User: The target is a YbaB/EbfC family DNA-binding protein from Actinomadura. What site does this 86-residue minibinder cover?

Target sequence: MPAPPELQELHAELSRARLTAVKANGLVTAEIDGNGRLLDLSIDTTRLDAARLRLIEAGIVEAVNEAEDRSAALESRLYARAFGAQEPGPPSGERS

Starting design: EKLIINLGLSEEEFKEQVKNLLEEYKDEPELGRIIMGYAGKYLEAQFGYTEEEAKKFFKENAPNEELLKSADQFLELADNIKIRPN

Predicted complex (target, then binder):
């Protein structure tokens, strides 16, 4: 079944969205679009030592996972806006 | 100084970027392990690689012995990352 024009425009809007997550005290930034496509992972490699490497490793996990969560939340918000009467999501799922 | 991993690429473009990053950071084996962990998860999630296919790619493209060892151990970081398939 072909997607209706309203759904196509919604997907286009999601693809234009840019969401970021910054972790590790600014050392790690992940950027994602509204369709869940990660666009960039950026890591500050200035003056690395063991402590900064540990922060960066944890920061990558946190930044990527937060970016994915923000993309999923935006997607859900825009679908709810467009179609209003969709079935309720999980009882405990608060979106950011 | 920044390490940037661009993620909206074709499979072949992404793999070429990974090869270049591993060479660029060949003297920083902990960054190499980080690159492999993230790239390995991305290859699995976005392009359907098995763990063994990702490991093979890293072993074929590791620029030195330290990074070759990291190719056997990249799964620790990869297991903690969630990436949606497109």
């Amino acid at each position: 079944m072909p997607a209706p024009p309203e759904l196509q425009e919604l997907h286009a809007e999601l693809s234009r969205a840019r969401l970021t997550a910054v972790k590790a005290n600014g050392l790690v930034t992940a950027e994602i679009d509204g369709n869940g496509r990660l666009l960039d992972l950026s890591i500050d490699t200035t003056r690395l030592d063991a402590a900064r490497l540990r922060l960066i490793e944890a920061g990558i996990v946190e930044a990527v996972n937060e970016a994915e969560d923000r993309s999923a939340a935006l997607e859900s918000r825009l679908y709810a806006r467009a179609f209003g009467a969709q079935e309720p999501g999980p009882p405990s799922g608060e979106r950011s | 100084e920044k390490l940037i991993i661009n993620l909206g690429l074709s499979e072949e473009e992404f793999k070429e970027q990974v090869k270049n990053l591993l060479e660029e950071y060949k003297d920083e084996p902990e960054l190499g392990r980080i690159i492999m962990g993230y790239a390995g998860k991305y290859l699995e999630a976005q392009f359907g690689y098995t763990e063994e296919e990702a490991k093979k790619f890293f072993k074929e493209n590791a620029p030195n012995e330290e990074l070759l060892k990291s190719a056997d151990q990249f799964l620790e970081l990869a297991d903690n990352i969630k990436i949606r398939p497109n």

Reply: The site is a strand edge and a neighbouring helix. The binder's first strand and flanking loops pair with the target backbone from Leu39 to Thr45. Its second helix and C-terminal region meet the target helix, where hydrophobic Ile60, Val61 and Val64 lie between acidic Glu57 and Glu68. All structures and outcomes here are computed predictions, not laboratory measurements.

User: What does p.Glu1Asn do to the binder?

Reply: It is predicted to be tolerated, without a gain, so the starting design stays. This terminal residue keeps its hydrogen bonds to target Thr45, while packing replaces its hydrogen bond to target Thr46. The negative charge appears dispensable.

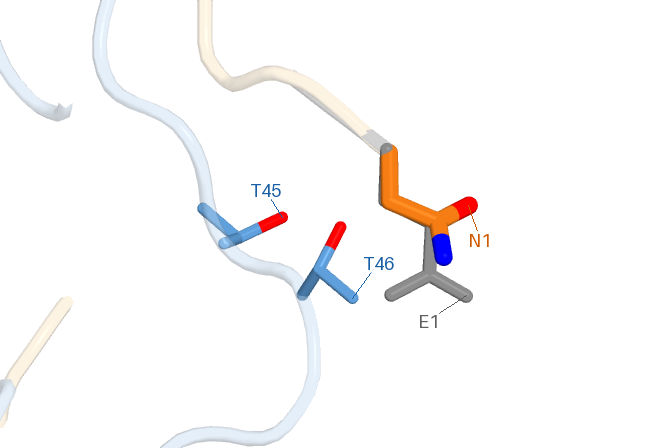
Binder p.Glu1Asn beside target Thr45 and Thr46, with the old side chain gray, the new one orange and target residues blue. In every panel, a dashed line is a polar contact in that particular model; only those that persist from model to model count as bonds in the text.

User: How about p.Glu30Phe, in the second helix?

Reply: The modelled interface deteriorates. Binder Glu30 rests against target Leu53, and phenylalanine extends to target Ile56 and Glu57 as well. The added contacts do not explain the setback, but they show that touching more surface need not help.

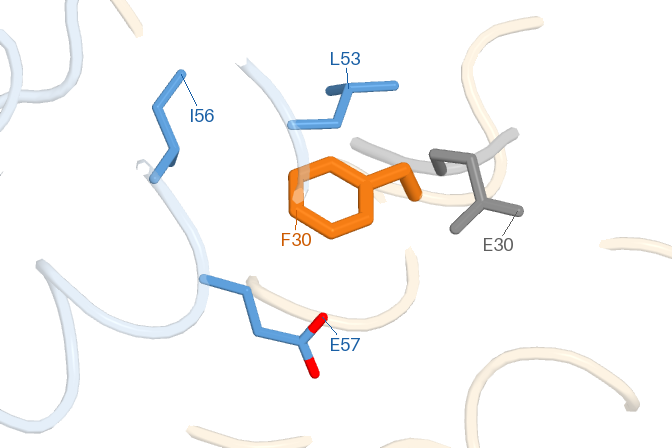
Binder p.Glu30Phe with target Leu53, Ile56 and Glu57.

User: And p.Tyr25Phe, in the first helix?

Reply: This substitution is predicted to impair binding. Either ring only grazes target Thr45, so the contacts offer no explanation. The missing hydroxyl might matter to the binder's own fold.

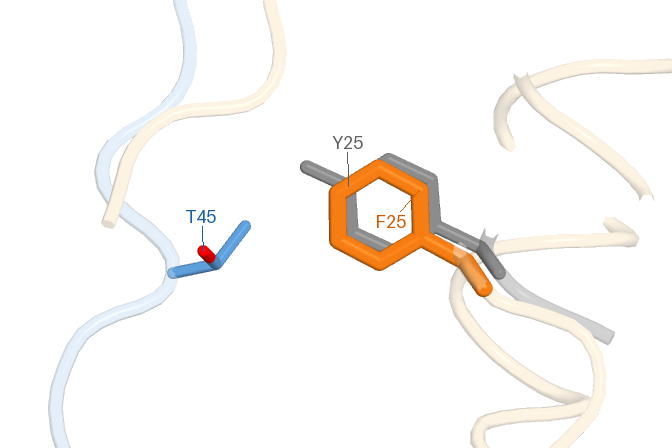
Binder p.Tyr25Phe near target Thr45.

User: What happens with p.Asn6Asp, in the strand?

Reply: It is predicted to be severely damaging. Binder Asn6 only brushes target Leu39 and Asp40, yet the mutant cannot be placed reliably on the target. Repulsion between the new carboxylate and target Asp40 is plausible, though there are no dependable new contacts to confirm it.

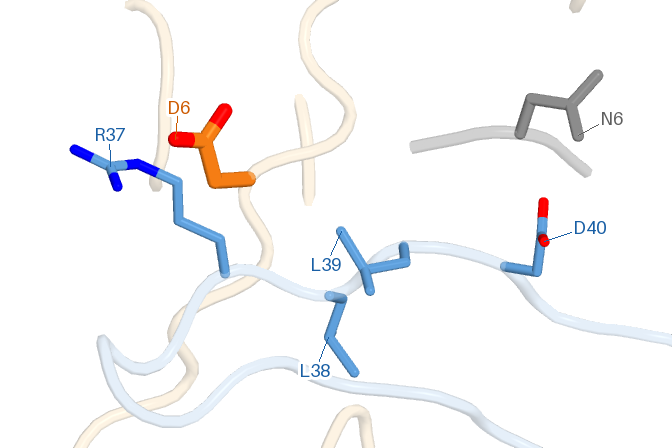
Binder p.Asn6Asp, laid onto the earlier design's pose, with target Arg37, Leu38, Leu39 and Asp40.

User: What about p.Glu1Gln + p.Glu30Lys?

Reply: The pair is predicted to impair binding. Binder Gln1 preserves the hydrogen bonds to target Thr45 and Thr46, and binder Lys30 still leans on target Leu53. These unchanged contacts leave the result unexplained, and neither substitution can be blamed alone.

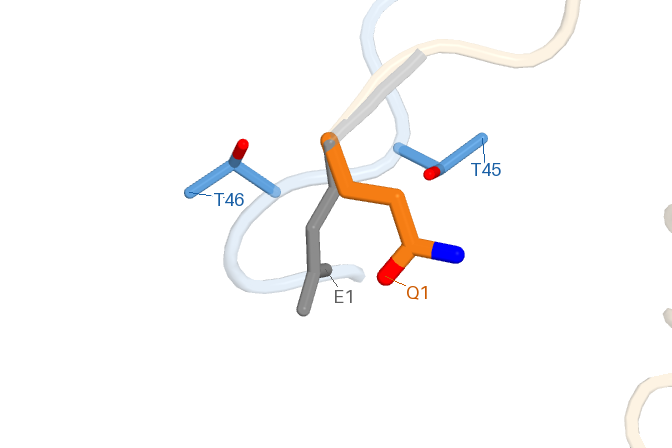
Binder p.Glu1Gln with target Thr45 and Thr46.

User: How does p.Leu3Trp + p.Asn80Trp fare?

Reply: The modelled interface deteriorates. In the binder's strand, Trp3 retains target Ile43 and adds Thr45. In its fourth helix, Trp80 keeps the contacts with target Val61 and Asn65. However, binder Leu31 loses target Thr45 and Leu48, suggesting that the added bulk shifts nearby packing.

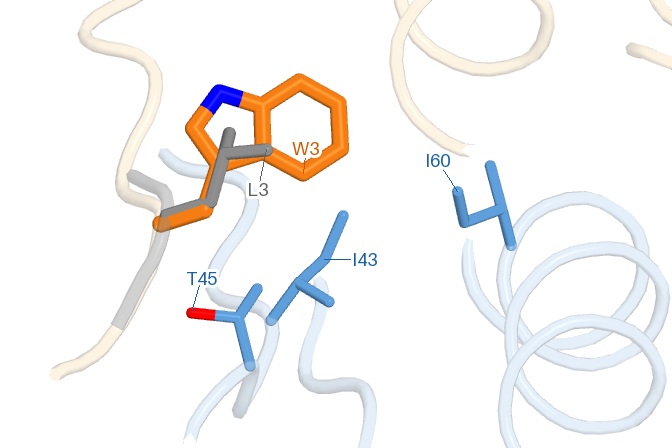
Binder p.Leu3Trp with target Ile43, Thr45 and Ile60.

User: And p.Tyr38Glu, in the second helix?

Reply: This mutant is predicted to be damaging. Binder Tyr38 lies against target Leu41 and Val64, whereas glutamate reaches only Leu41. Binder Ile83 also loses target Leu38. Placing a charge against this hydrophobic surface is probably costly, because a carboxylate prefers water.

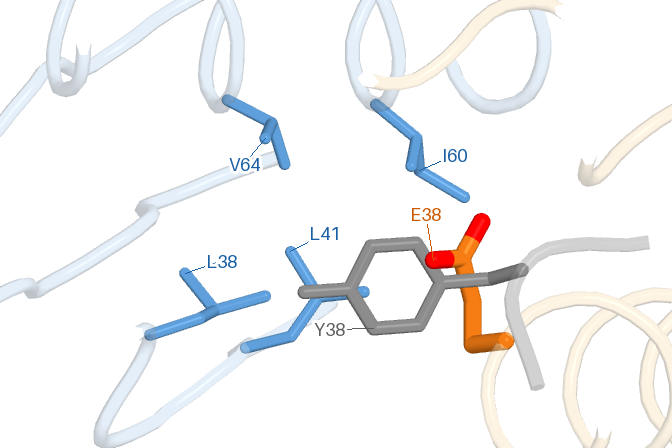
Binder p.Tyr38Glu with target Leu38, Leu41, Ile60 and Val64.

User: What does p.Leu7Trp do, just past the strand?

Reply: It is predicted to impair binding. Like leucine, tryptophan contacts target Leu38, Leu39 and Asp40 and pairs with the Leu39 backbone. Binder Ile83 loses target Leu38, however, so the large ring may disturb its neighbours.

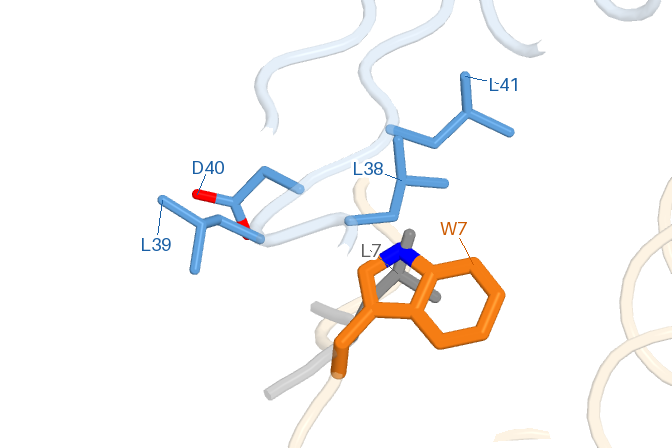
Binder p.Leu7Trp beside target Leu38 through Leu41.

User: And p.Leu31Val, in the second helix?

Reply: Here the modelled interface deteriorates. Leucine spans target Thr45, Leu48 and Leu53, while valine retains only Thr45. Shorter reach is a likely cause, and valine's lower preference for helices may contribute.

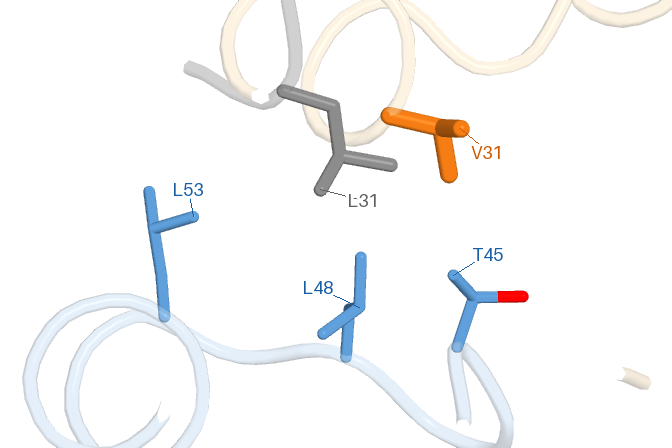
Binder p.Leu31Val with target Thr45, Leu48 and Leu53.

User: What about p.Leu3Trp by itself?

Reply: Alone, it is predicted to be damaging. Backbone pairing and packing with target Ile43 persist, but binder Leu7, Tyr38 and Ile83 lose target Asp40, Val64 and Leu38, respectively. A bulky ring here may alter how the whole binder sits.

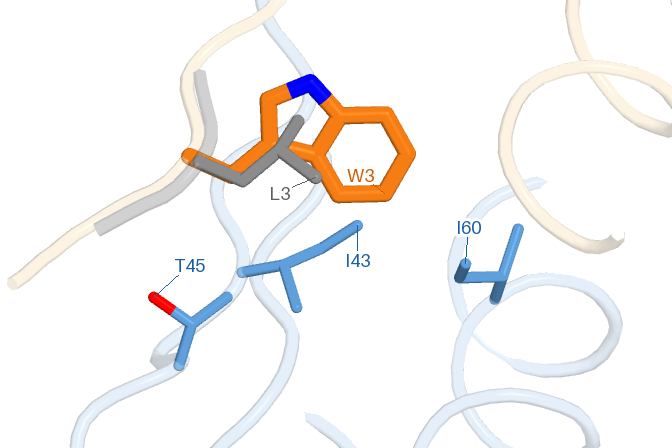
Binder p.Leu3Trp near target Ile43, Thr45 and Ile60.

User: How does p.Ile81Leu fare, in the C-terminal loop?

Reply: The modelled interface improves, making this the best design so far. Isoleucine touches target Val61 and Val64, and leucine adds Ile60. Moving the side-chain branch outward seems to fit this hydrophobic patch better without adding bulk. Elsewhere, binder Leu3 and Tyr25 take over from Leu31 against target Thr45, and binder Glu28 does so against target Leu48.

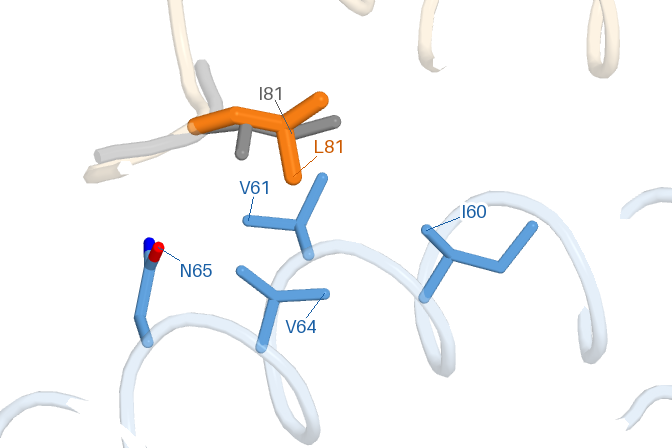
Binder p.Ile81Leu with target Ile60, Val61, Val64 and Asn65.

User: Building on that design, what does p.Ile34Lys + p.Leu81Trp do?

Reply: It is predicted to impair binding greatly. In the second helix, binder Lys34 adds a salt bridge to target Glu57, which isoleucine simply rests against, but binder Arg33 loses its own bridge there. Binder Trp81 keeps target Ile60 and gives up Val61 and Val64. Competition for the acid and poorer hydrophobic fit could both contribute.

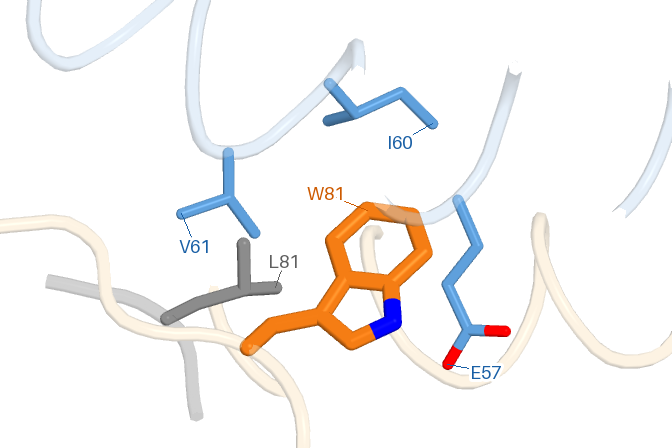
Binder p.Leu81Trp with target Glu57, Ile60 and Val61, the old binder laid onto the new pose.

User: And p.Glu1Asn + p.Tyr38Val, on the Leu81 design?

Reply: Together they are predicted to be advantageous, and both join the best design so far. Binder Asn1 keeps its backbone pairing with target Thr45 and trades a hydrogen bond to Thr46 for one to Thr45. Binder Val38 retains target Leu41 but not Val64, while binder Leu31 regains target Thr45 and Leu48.

Glutamate at binder position 38 also loses target Val64, so its trouble probably lies in charge. Valine may suit this nonpolar spot, but it is never tested alone, so the gain belongs to the pair.

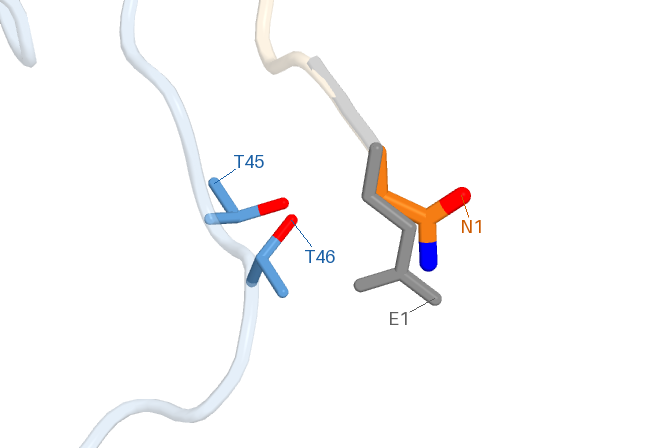
Binder p.Glu1Asn with target Thr45 and Thr46.

User: From there, what about p.Asn1Asp + p.Lys2Ser?

Reply: The modelled interface holds about level, and neither is carried forward. Binder Asp1 keeps the hydrogen bonds to target Thr45. Binder Ser2, like lysine, only skims target Ser42, Ile43 and Thr45. Backbone pairing probably matters more here than these side chains.

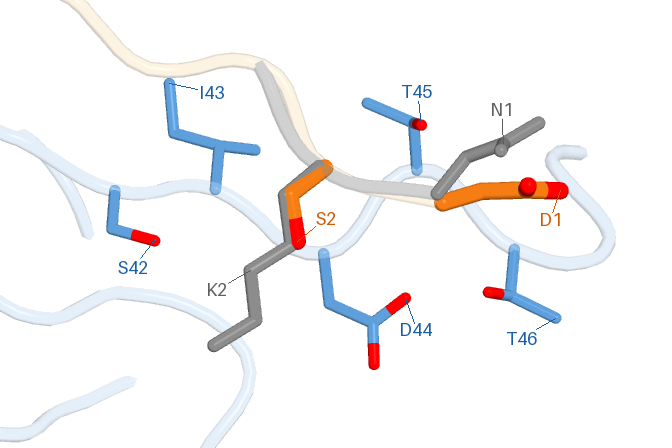
Binder p.Asn1Asp + p.Lys2Ser beside target Ser42 through Thr46.

User: How does p.Leu3Met + p.Leu7Ile compare?

Reply: This mutant is predicted to impair binding. Binder Met3 preserves the contacts with target Ile43, and binder Ile7 those with target Leu38 and Leu39. Some packing is even gained elsewhere, so the contacts do not account for the decline.

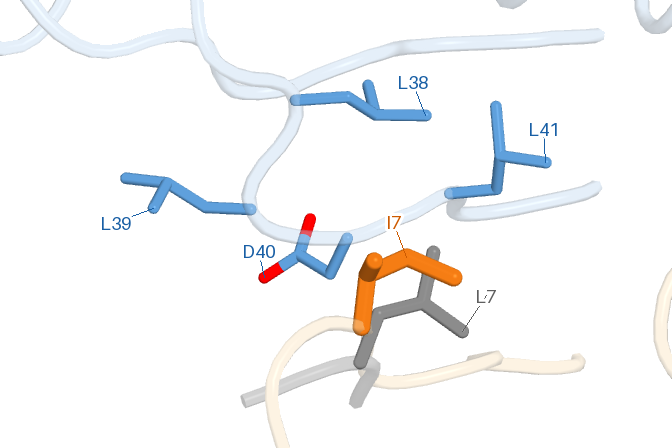
Binder p.Leu7Ile beside target Leu38 through Leu41.

User: And p.Leu7Phe + p.Arg84Lys?

Reply: The combination is predicted to be tolerated, leaving the best design so far unchanged. Binder Phe7 extends from target Leu38 and Leu39 to Asp40 and Leu41. In the binder's tail, Lys84 still touches target Glu68 but lacks arginine's salt bridges to Glu68 and Glu75 and hydrogen bonds to Glu68 and Ser71. A gain may offset a loss, though neither substitution is isolated.

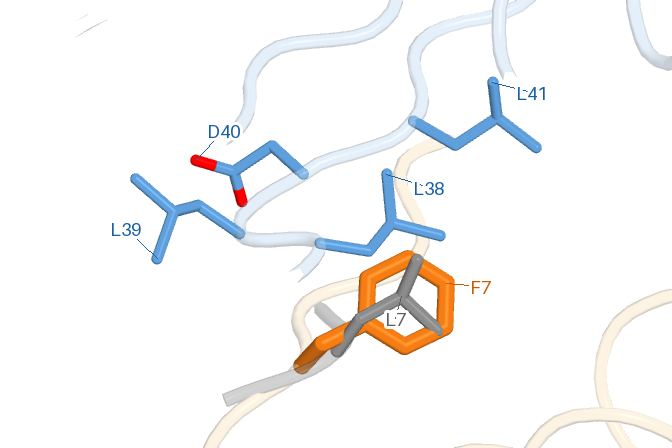
Binder p.Leu7Phe beside target Leu38 through Leu41.

User: What does p.Asn1Arg + p.Ile5Trp do?

Reply: The modelled interface deteriorates. Binder Arg1 stays paired with target Thr45, while its other hydrogen bonding moves to Thr46. In the strand, binder Trp5 adds packing to the existing backbone bond with target Leu41, but binder Leu31 loses target Leu48. The larger side chains may shift the fit, though their separate effects are unknown.

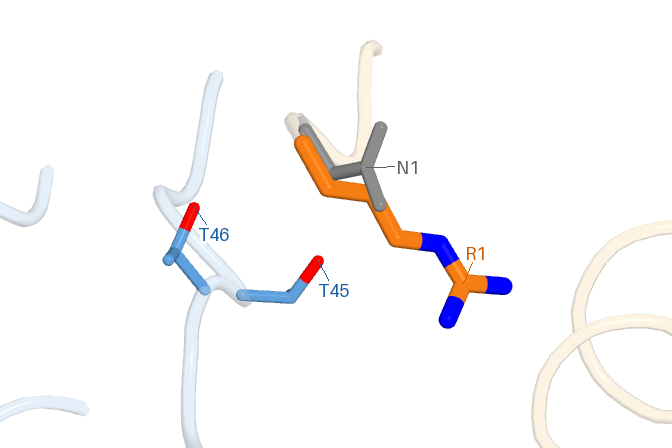
Binder p.Asn1Arg with target Thr45 and Thr46.

User: Which design is best overall, and what does this target want from a binder?

Reply: The best carries p.Glu1Asn + p.Tyr38Val + p.Ile81Leu. Its modelled interface improves greatly over the start and is predicted with confidence.

Final design: NKLIINLGLSEEEFKEQVKNLLEEYKDEPELGRIIMGVAGKYLEAQFGYTEEEAKKFFKENAPNEELLKSADQFLELADNLKIRPN

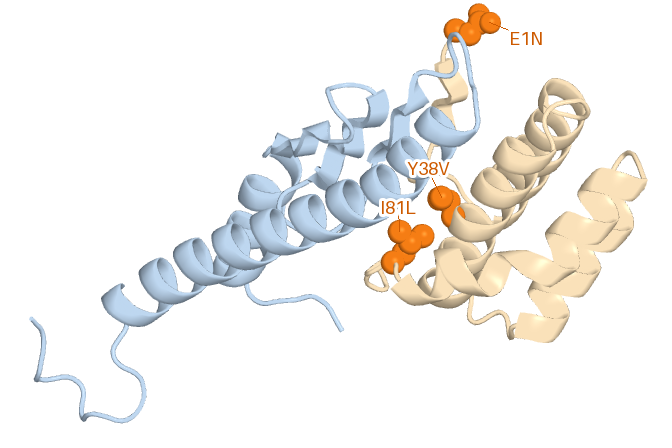
The whole final complex, with the target pale blue, the binder pale orange and side chains that differ from the start as orange spheres.

The predictions favor backbone pairing from binder positions 1, 3, 5 and 7 to target Thr45, Ile43, Leu41 and Leu39, respectively. Position 1 accepts asparagine or an acid, while Leu3, Ile5 and Leu7 supply moderately sized hydrophobic side chains.

Beside that strand, they favor aliphatic residues with suitable reach: binder Leu81 across target Ile60, Val61 and Val64, binder Leu31 against target Thr45 and Leu48, binder Ile34 on target Ile60, and binder Val38, selected together with Asn1, on target Leu41. Around this core, binder Arg33 bridges to target Glu57, binder Lys82 to target Asp69, and binder Arg84 to target Glu68 and Glu75, although no mutant isolates the value of these charges.

The predictions argue against acids at binder positions 6 and 38, tryptophan at 3 or 7, phenylalanine at 25 or 30, and a shorter side chain at 31. Tryptophan at 5, 80 or 81 is suspect too, but appears only in paired substitutions. Overall, they favor a well-fitted hydrophobic shape over added bulk.